Client: What is the target, and what are we starting from?

Consultant: The target is the chaperone-modulator protein CbpM from Flavobacteriaceae, possibly just one domain of it. CbpM proteins are known as regulators of the DnaJ-like co-chaperone CbpA. The binder is an antibody Fv, with a heavy chain (HC) and a light chain (LC), each numbered sequentially from its first residue.

Client: Here are the sequences.
Target: MEQEYILITDFCMSHNIETHFVMELYEYGLVDVVVKEDTHYLPIQQLPKAEKILRLHSDLDINLEGIAVITRLLKRMEKMQNEITQLKNKLDLYK
Starting design, HC then LC: VH: EVQLVESGGGLVQPGGSLRLSCAASGFIFDLYPMNWVRQAPGKGLEWVGFIRNEENGETTEYSTSVKGRFTISRDNSKNTLYLQMNSLRAEDTAVYYCARTEGPGMLSFWGQGTLVTVSS VL: DIQMTQSPSSLSASVGDRVTITCRASSSVLYLHWYQQKPGKAPKLLIYDASNLESGVPSRFSGSGSGTDYTLTISSLQPEDFATYYCQQSNIFSYTFGQGTKLEIK

Modelled complex:
Amino acid sequence: MEQEYILITDFCMSHNIETHFVMELYEYGLVDVVVKEDTHYLPIQQLPKAEKILRLHSDLDINLEGIAVITRLLKRMEKMQNEITQLKNKLDLYK
Amino acid sequence: EVQLVESGGGLVQPGGSLRLSCAASGFIFDLYPMNWVRQAPGKGLEWVGFIRNEENGETTEYSTSVKGRFTISRDNSKNTLYLQMNSLRAEDTAVYYCARTEGPGMLSFWGQGTLVTVSS
Amino acid sequence: DIQMTQSPSSLSASVGDRVTITCRASSSVLYLHWYQQKPGKAPKLLIYDASNLESGVPSRFSGSGSGTDYTLTISSLQPEDFATYYCQQSNIFSYTFGQGTKLEIK
Repeated sequence: MEQEYILITDFCMSHNIETHFVMELYEYGLVDVVVKEDTHYLPIQQLPKAEKILRLHSDLDINLEGIAVITRLLKRMEKMQNEITQLKNKLDLYK
Repeated sequence: EVQLVESGGGLVQPGGSLRLSCAASGFIFDLYPMNWVRQAPGKGLEWVGFIRNEENGETTEYSTSVKGRFTISRDNSKNTLYLQMNSLRAEDTAVYYCARTEGPGMLSFWGQGTLVTVSS
Repeated sequence: DIQMTQSPSSLSASVGDRVTITCRASSSVLYLHWYQQKPGKAPKLLIYDASNLESGVPSRFSGSGSGTDYTLTISSLQPEDFATYYCQQSNIFSYTFGQGTKLEIK
């Protein structure tokens, strides 16, 4: 199956945001942006992530640098939780 | 207060090598793409290349004028950007700036530059 | 490689004049920014994404354009505006500067 894309300009119009906002998300590593035939797109599977970031930005007034830090911290916590789960499973093997 | 301080410039002979450093402070370094931009004496600005942030894999892009000879790297634990310059030519003589990428690919913060002179 | 061509390469103007500098890209660009540089100093961002003033930039500066053609306008030239001006495009693979426009007092 070919991956589906949305034009960055169409995404921005549908959410009433500036076009540079998506490039800022890309620069922080929060979404992927692709180029096809000199046109910039957002992959459709990125839409839920991008929309969550928009809600954090608009609803909580968190700037994008803050969202990037929060996202990084949440990824760290998930990694630590996974490590805890793996260690608990190893201990259960000795029971 | 974002600060960028370049170092490592000097006189080097054609065919030589030189490594520049850019010390960063006042921001979370690993969140931002970083750039090298140069300016030959009396000439315009020339983008040399950039290195992406940690989340985008720290991948690099270069201008065609330096690709294959220059290597950009970063050490996020030391808040330092590097430029390794090999096979230097007279046309590489310039002031070299480091600069931080913002939002839509603009360069809002610049160092004061370090001079590299390639001369026999 | 996107080529950025500025016009004019230099110009002389008097305090109070209206000045327009153009920037033309070889193909459509994603973002276009304008910088001011004074001798011995690093460049300073003036305008981002074609028309947005950077914080602390006087309102006499304005930008416009889209696609391949962009302009920087200074509505009433001041003594501190004599400098070299650069446009710069950005996309996810590269940045490119124009060759510069030197603005001199005469």

Consultant: Structures and outcomes here are all computed, not measured, so every statement about binding is a prediction.

Client: What does the site look like?

Consultant: It centres on a target helix carrying His20, Met23, Glu24, Tyr26, Glu27 and Tyr28. Beside it lie Glu65, Ala68, Val69 and Arg72 on another helix, and Val33, Val35 and His40 nearby. It therefore mixes greasy patches, acidic residues and one prominent arginine. In the starting model, HC CDR1 and CDR2 cover Tyr28, Glu65 and Arg72, HC CDR3 sits near His20 and Glu27, and the LC covers Met23, Tyr26 and Val35.

Client: Start in LC CDR3, with LC Ile92→Leu. How does that variant do?

Consultant: It ranks about level, so the starting design remains the incumbent. Ile92 packs on target Met23, Tyr26 and Val35; Leu92 keeps all three and adds His40. One greasy side chain replaces another of the same size, which probably explains the small effect.

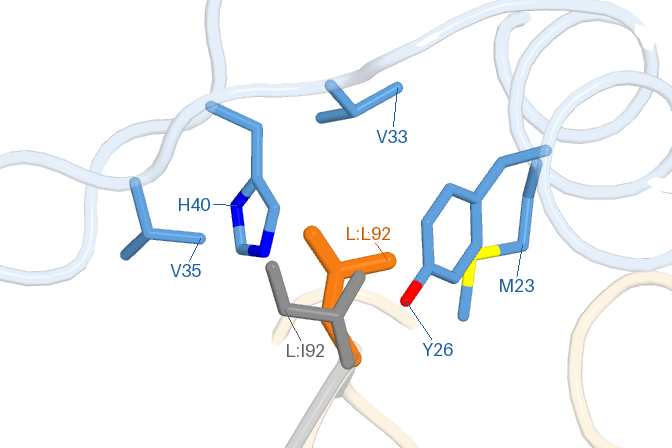
LC Ile92→Leu, old side chain gray and new one orange, with target Met23, Tyr26, Val33, Val35 and His40 in blue. These views use one predicted model apiece and draw its polar contacts as dashes; the discussion ignores those that don't recur across predictions.

Client: And HC Tyr32→Phe, in CDR1?

Consultant: The predicted effect is negative, and the incumbent stays. Tyr32 hydrogen-bonds to target Tyr28 and Glu65 and packs against both. Phe32 lacks the hydroxyl, and the model no longer places the variant dependably. Losing that polar group is the likely reason.

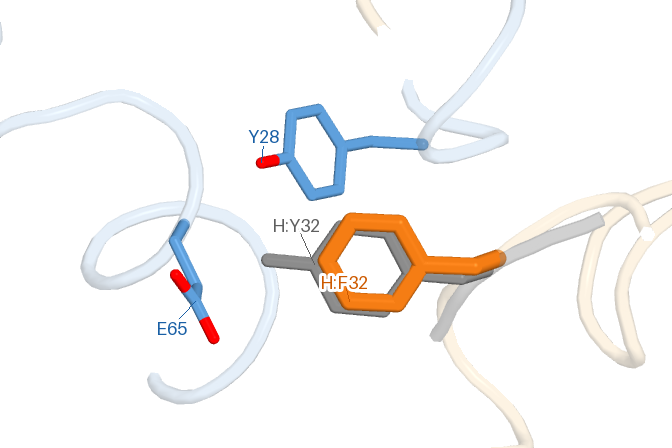
HC Tyr32→Phe beside target Tyr28 and Glu65.

Client: In HC CDR3, what about Gly103→Glu?

Consultant: This variant underperforms the incumbent in silico, so it is set aside. Gly103 only grazes target Met23, Glu24 and Glu27. With Glu103 there is no reliable pose to read contacts from. Perhaps this tight spot has little room for a side chain.

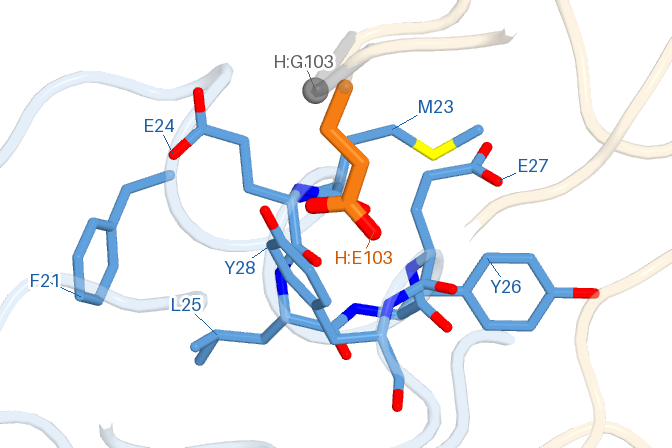
HC Gly103→Glu, laid onto the earlier design's pose, near target Phe21, Met23, Glu24, Leu25, Tyr26, Glu27 and Tyr28.

Client: Would an uncharged side chain change that? Take HC Gly103→Asn.

Consultant: It too ranks worse, and the incumbent is unchanged. Asn103 also leaves the model without a trustworthy placement. Since Asn carries no charge, repulsion from the target's glutamates cannot be the whole story; added size is an explanation that fits both variants.

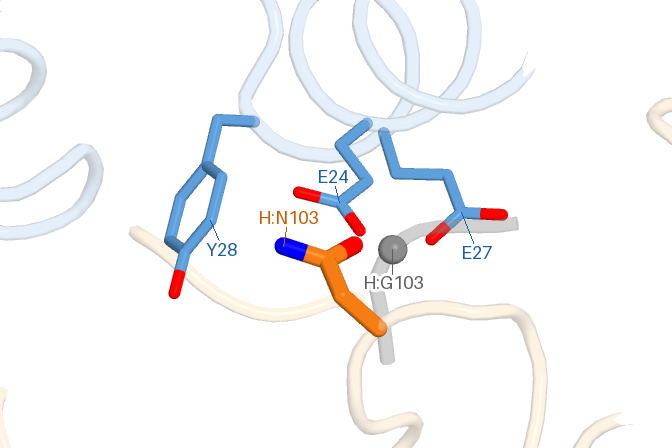
HC Gly103→Asn near target Glu24, Glu27 and Tyr28.

Client: Back in HC CDR1, how about Ile28→Met?

Consultant: The mutation is predicted to be harmful, and the incumbent holds. Ile28 lies at the edge, lightly touching target Glu65 and Val69. Met28 is greasy too, yet the pose becomes uncertain. The contacts don't explain why.

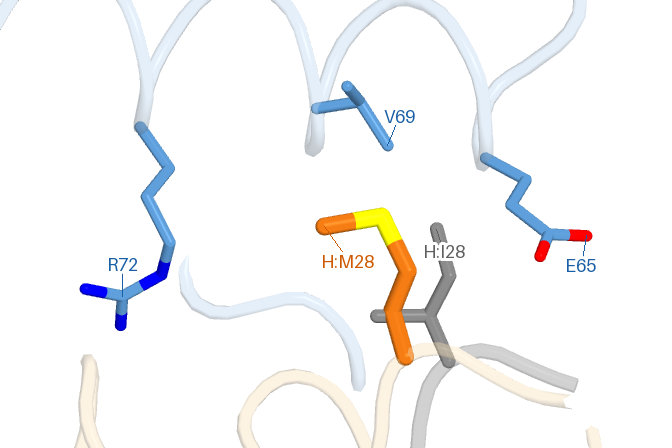
HC Ile28→Met near target Glu65, Val69 and Arg72.

Client: Now HC Glu102→Lys, in CDR3.

Consultant: That one ranks better and becomes the incumbent. Glu102 has no lasting contact with the target, and Lys102 merely comes near target Glu24. Elsewhere, HC Thr101 gains a hydrogen bond to target Glu27, HC Pro104 packs on Met23, and LC Tyr31 hydrogen-bonds to Thr19. Swapping a negative charge for a positive one near an acidic stretch of the target may help.

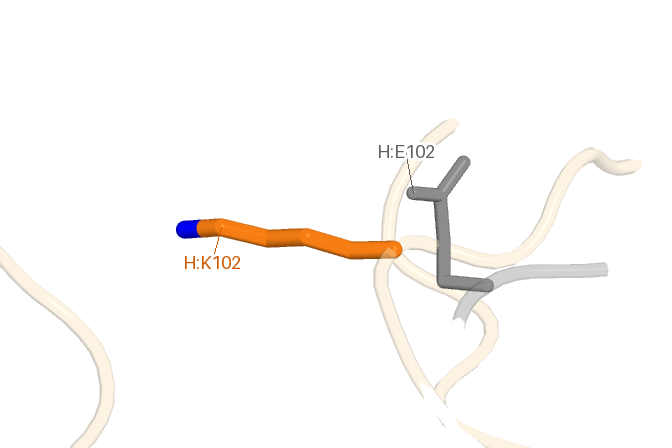
HC Glu102→Lys, with no target residue close enough to be drawn.

Client: On that background, HC Gly105→Met?

Consultant: The modelled interaction gets stronger, and this variant is the new incumbent. Gly105 barely meets target Glu27, whereas Met105 hydrogen-bonds to it through its backbone. HC Pro104 loses its packing on Met23. Because the new bond is a backbone one, the contacts don't show what the Met side chain itself contributes.

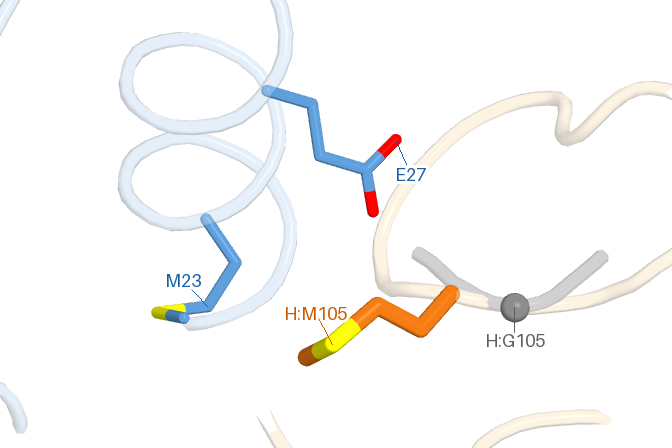
HC Gly105→Met near target Met23 and Glu27.

Client: What of HC Arg52→Trp, in CDR2?

Consultant: It ranks worse, so the incumbent stands. Arg52 hydrogen-bonds to target Tyr26; Trp52 instead packs on Tyr26 and Glu27. Neighbours gain too: HC Asn56 bonds to the backbone of Glu27, HC Met105 packs on Glu27, and LC Ile92 packs on Met23. The lost polar contact may matter more than these gains.

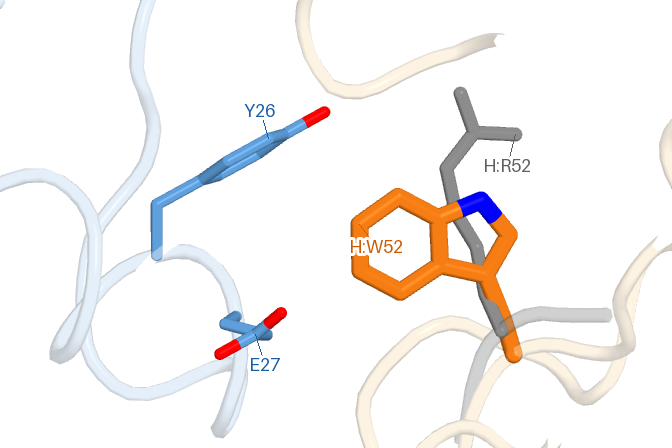
HC Arg52→Trp beside target Tyr26 and Glu27.

Client: Return to the light chain: LC Ile92→Met?

Consultant: There is no real change in rank, and the incumbent is kept. In this background Ile92 packs on target Tyr26 and Val35, while Met92 also covers Met23 and Val33, probably because it is longer. HC Asn56 gains a bond to the backbone of Glu27, and LC Tyr31 packs on His20. The wider contact brings no clear predicted benefit.

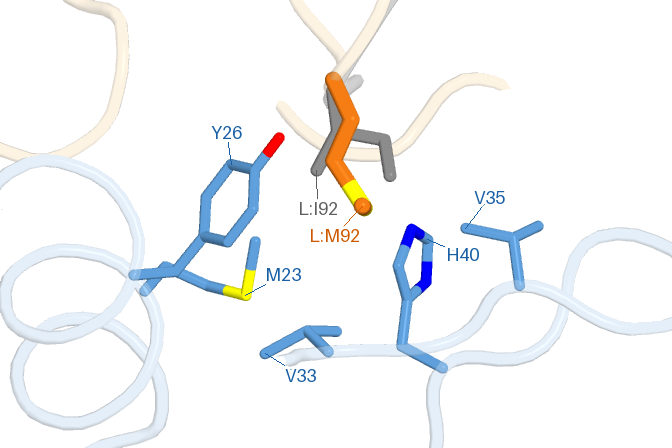
LC Ile92→Met with target Met23, Tyr26, Val33, Val35 and His40.

Client: And HC Pro104→Ser, in CDR3?

Consultant: The variant ranks far worse and is dropped. Pro104 packs on target His20; with Ser104 the model finds no dependable pose. Ser is smaller and more polar, so it probably cannot supply the same packing.

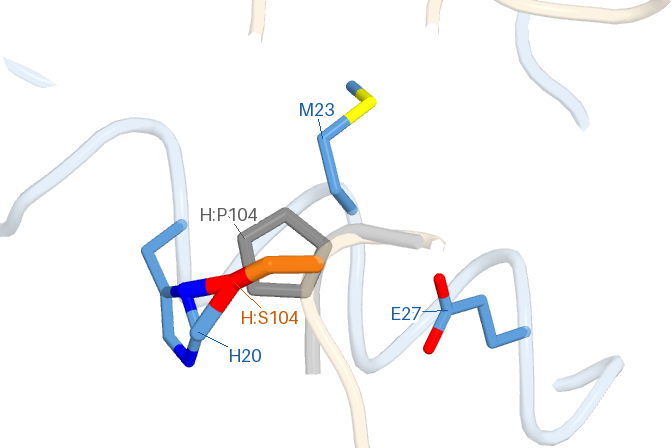
HC Pro104→Ser near target His20, Met23 and Glu27.

Client: Next door, HC Met105→Arg would put a positive charge by target Glu27.

Consultant: It is predicted to be strongly harmful, and the incumbent remains. Yet the contacts look richer: Arg105 keeps the backbone bond to Glu27 and adds packing and a salt bridge there, while LC Leu30 packs on Met23 and LC Tyr31 on His20. Nothing in them accounts for the drop, a reminder that a modelled salt bridge guarantees little.

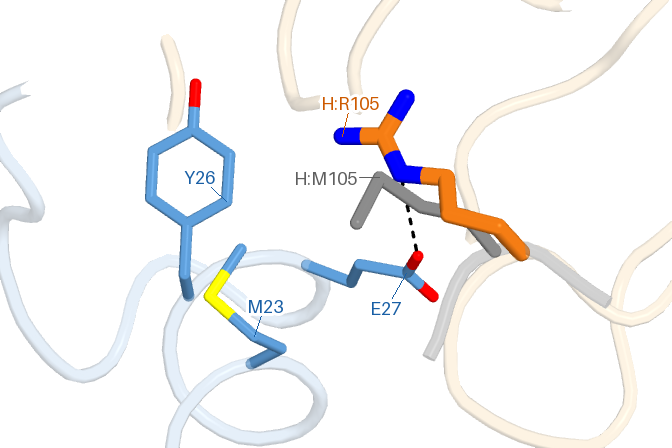
HC Met105→Arg with target Met23, Tyr26 and Glu27.

Client: What does HC Pro104→Tyr do?

Consultant: It outperforms the incumbent in silico and takes its place. Pro104 packs on target His20; Tyr104 does so too and adds a hydrogen bond to it. HC Met105 trades its backbone bond to Glu27 for packing on that residue, and LC Leu30 packs on Met23. A large aromatic side chain with a hydroxyl plausibly suits His20.

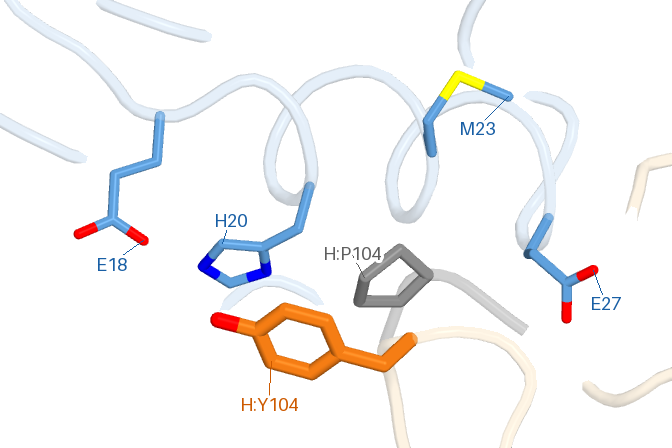
HC Pro104→Tyr near target Glu18, His20, Met23 and Glu27.

Client: In HC CDR1, try Asp30→Trp.

Consultant: The mutation looks harmless but no better, so the incumbent carries on. Asp30 holds target Arg72 with a salt bridge and a backbone hydrogen bond. Trp30 packs on Val69 and Arg72 instead, while HC Glu54 forms a salt bridge with Arg72 and HC Glu55 one with Lys75. Those acids may make up for the lost charge.

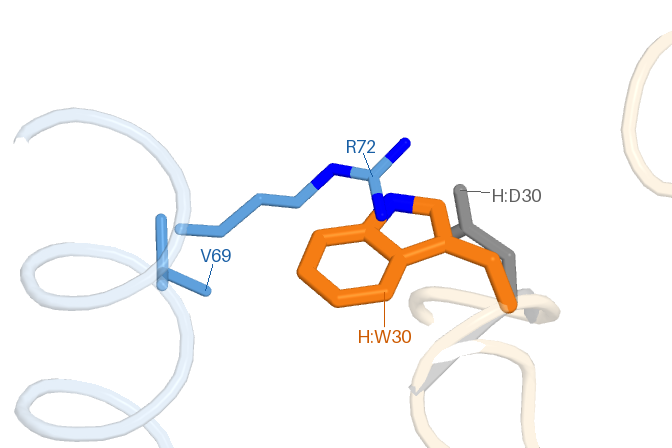
HC Asp30→Trp with target Val69 and Arg72.

Client: Now a triple variant: HC Pro33→Thr, HC Glu54→Tyr and LC Ile92→Met together.

Consultant: Together they rank better, and the triple variant becomes the incumbent. Residue 33 grazes target Glu27 before and after, and residue 54 likewise grazes Arg72. LC Met92 again extends from Tyr26 and Val35 to Met23 and Val33. HC Asp30 loses its backbone bond to Arg72. LC Ile92→Met alone was neutral in an earlier background, and the other two were never separated, so the credit can't be assigned.

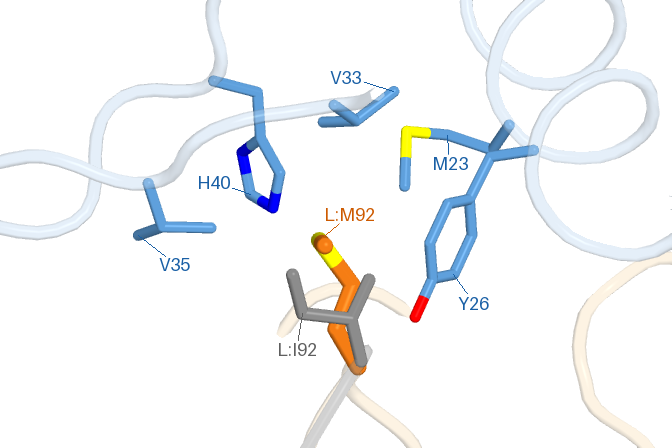
The LC Ile92→Met part of the triple variant, with target Met23, Tyr26, Val33, Val35 and His40.

Client: With Met now there, what about LC Met92→Phe?

Consultant: The predicted effect is negative, and the incumbent stays. Phe92 keeps every contact of Met92 and adds target His40, and LC Tyr31 packs on Met23. However, HC Asn56 loses its bond to the backbone of Glu27, which may be part of the cost.

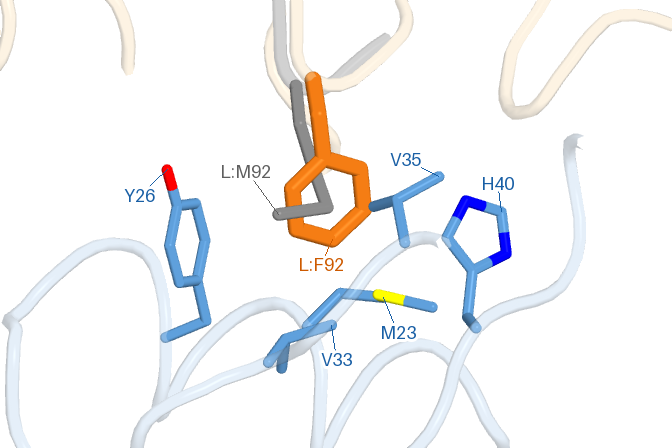
LC Met92→Phe with target Met23, Tyr26, Val33, Val35 and His40.

Client: So which design comes out on top?

Consultant: The triple variant, which also carries HC Glu102→Lys, HC Gly105→Met and HC Pro104→Tyr. It ranks far better than the starting design, with a confidently modelled interface.
Best design, HC then LC: VH: EVQLVESGGGLVQPGGSLRLSCAASGFIFDLYTMNWVRQAPGKGLEWVGFIRNYENGETTEYSTSVKGRFTISRDNSKNTLYLQMNSLRAEDTAVYYCARTKGYMMLSFWGQGTLVTVSS VL: DIQMTQSPSSLSASVGDRVTITCRASSSVLYLHWYQQKPGKAPKLLIYDASNLESGVPSRFSGSGSGTDYTLTISSLQPEDFATYYCQQSNMFSYTFGQGTKLEIK

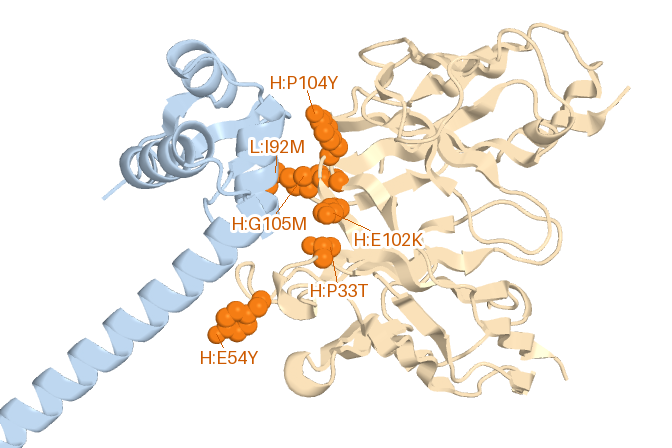
The whole final complex, target pale blue and binder pale orange, with side chains that differ from the start as orange spheres.

Client: What, then, does this target want from a binder?

Consultant: The predictions favor a tyrosine at HC 32, whose hydroxyl serves target Tyr28 and Glu65, and a polar arginine at HC 52 for Tyr26. At HC 104 they favor a large aromatic with a hydroxyl against His20, and disfavor a small polar residue. HC 105 prefers Met to both Gly and Arg, although the contacts don't say why. HC 102 does better with Lys than Glu, while HC 103 is best left as Gly and HC 28 as Ile.

At LC 92, facing Met23, Tyr26 and Val35, flexible greasy side chains are all tolerated, but Phe is not favored. An acid at HC 30 pairs well with Arg72, though Trp does about as well there. Thr at HC 33 and Tyr at HC 54 remain unproven individually, having only been tried together. Above all, the predictions warn against trading away a polar contact for extra packing, or trusting a new salt bridge on sight.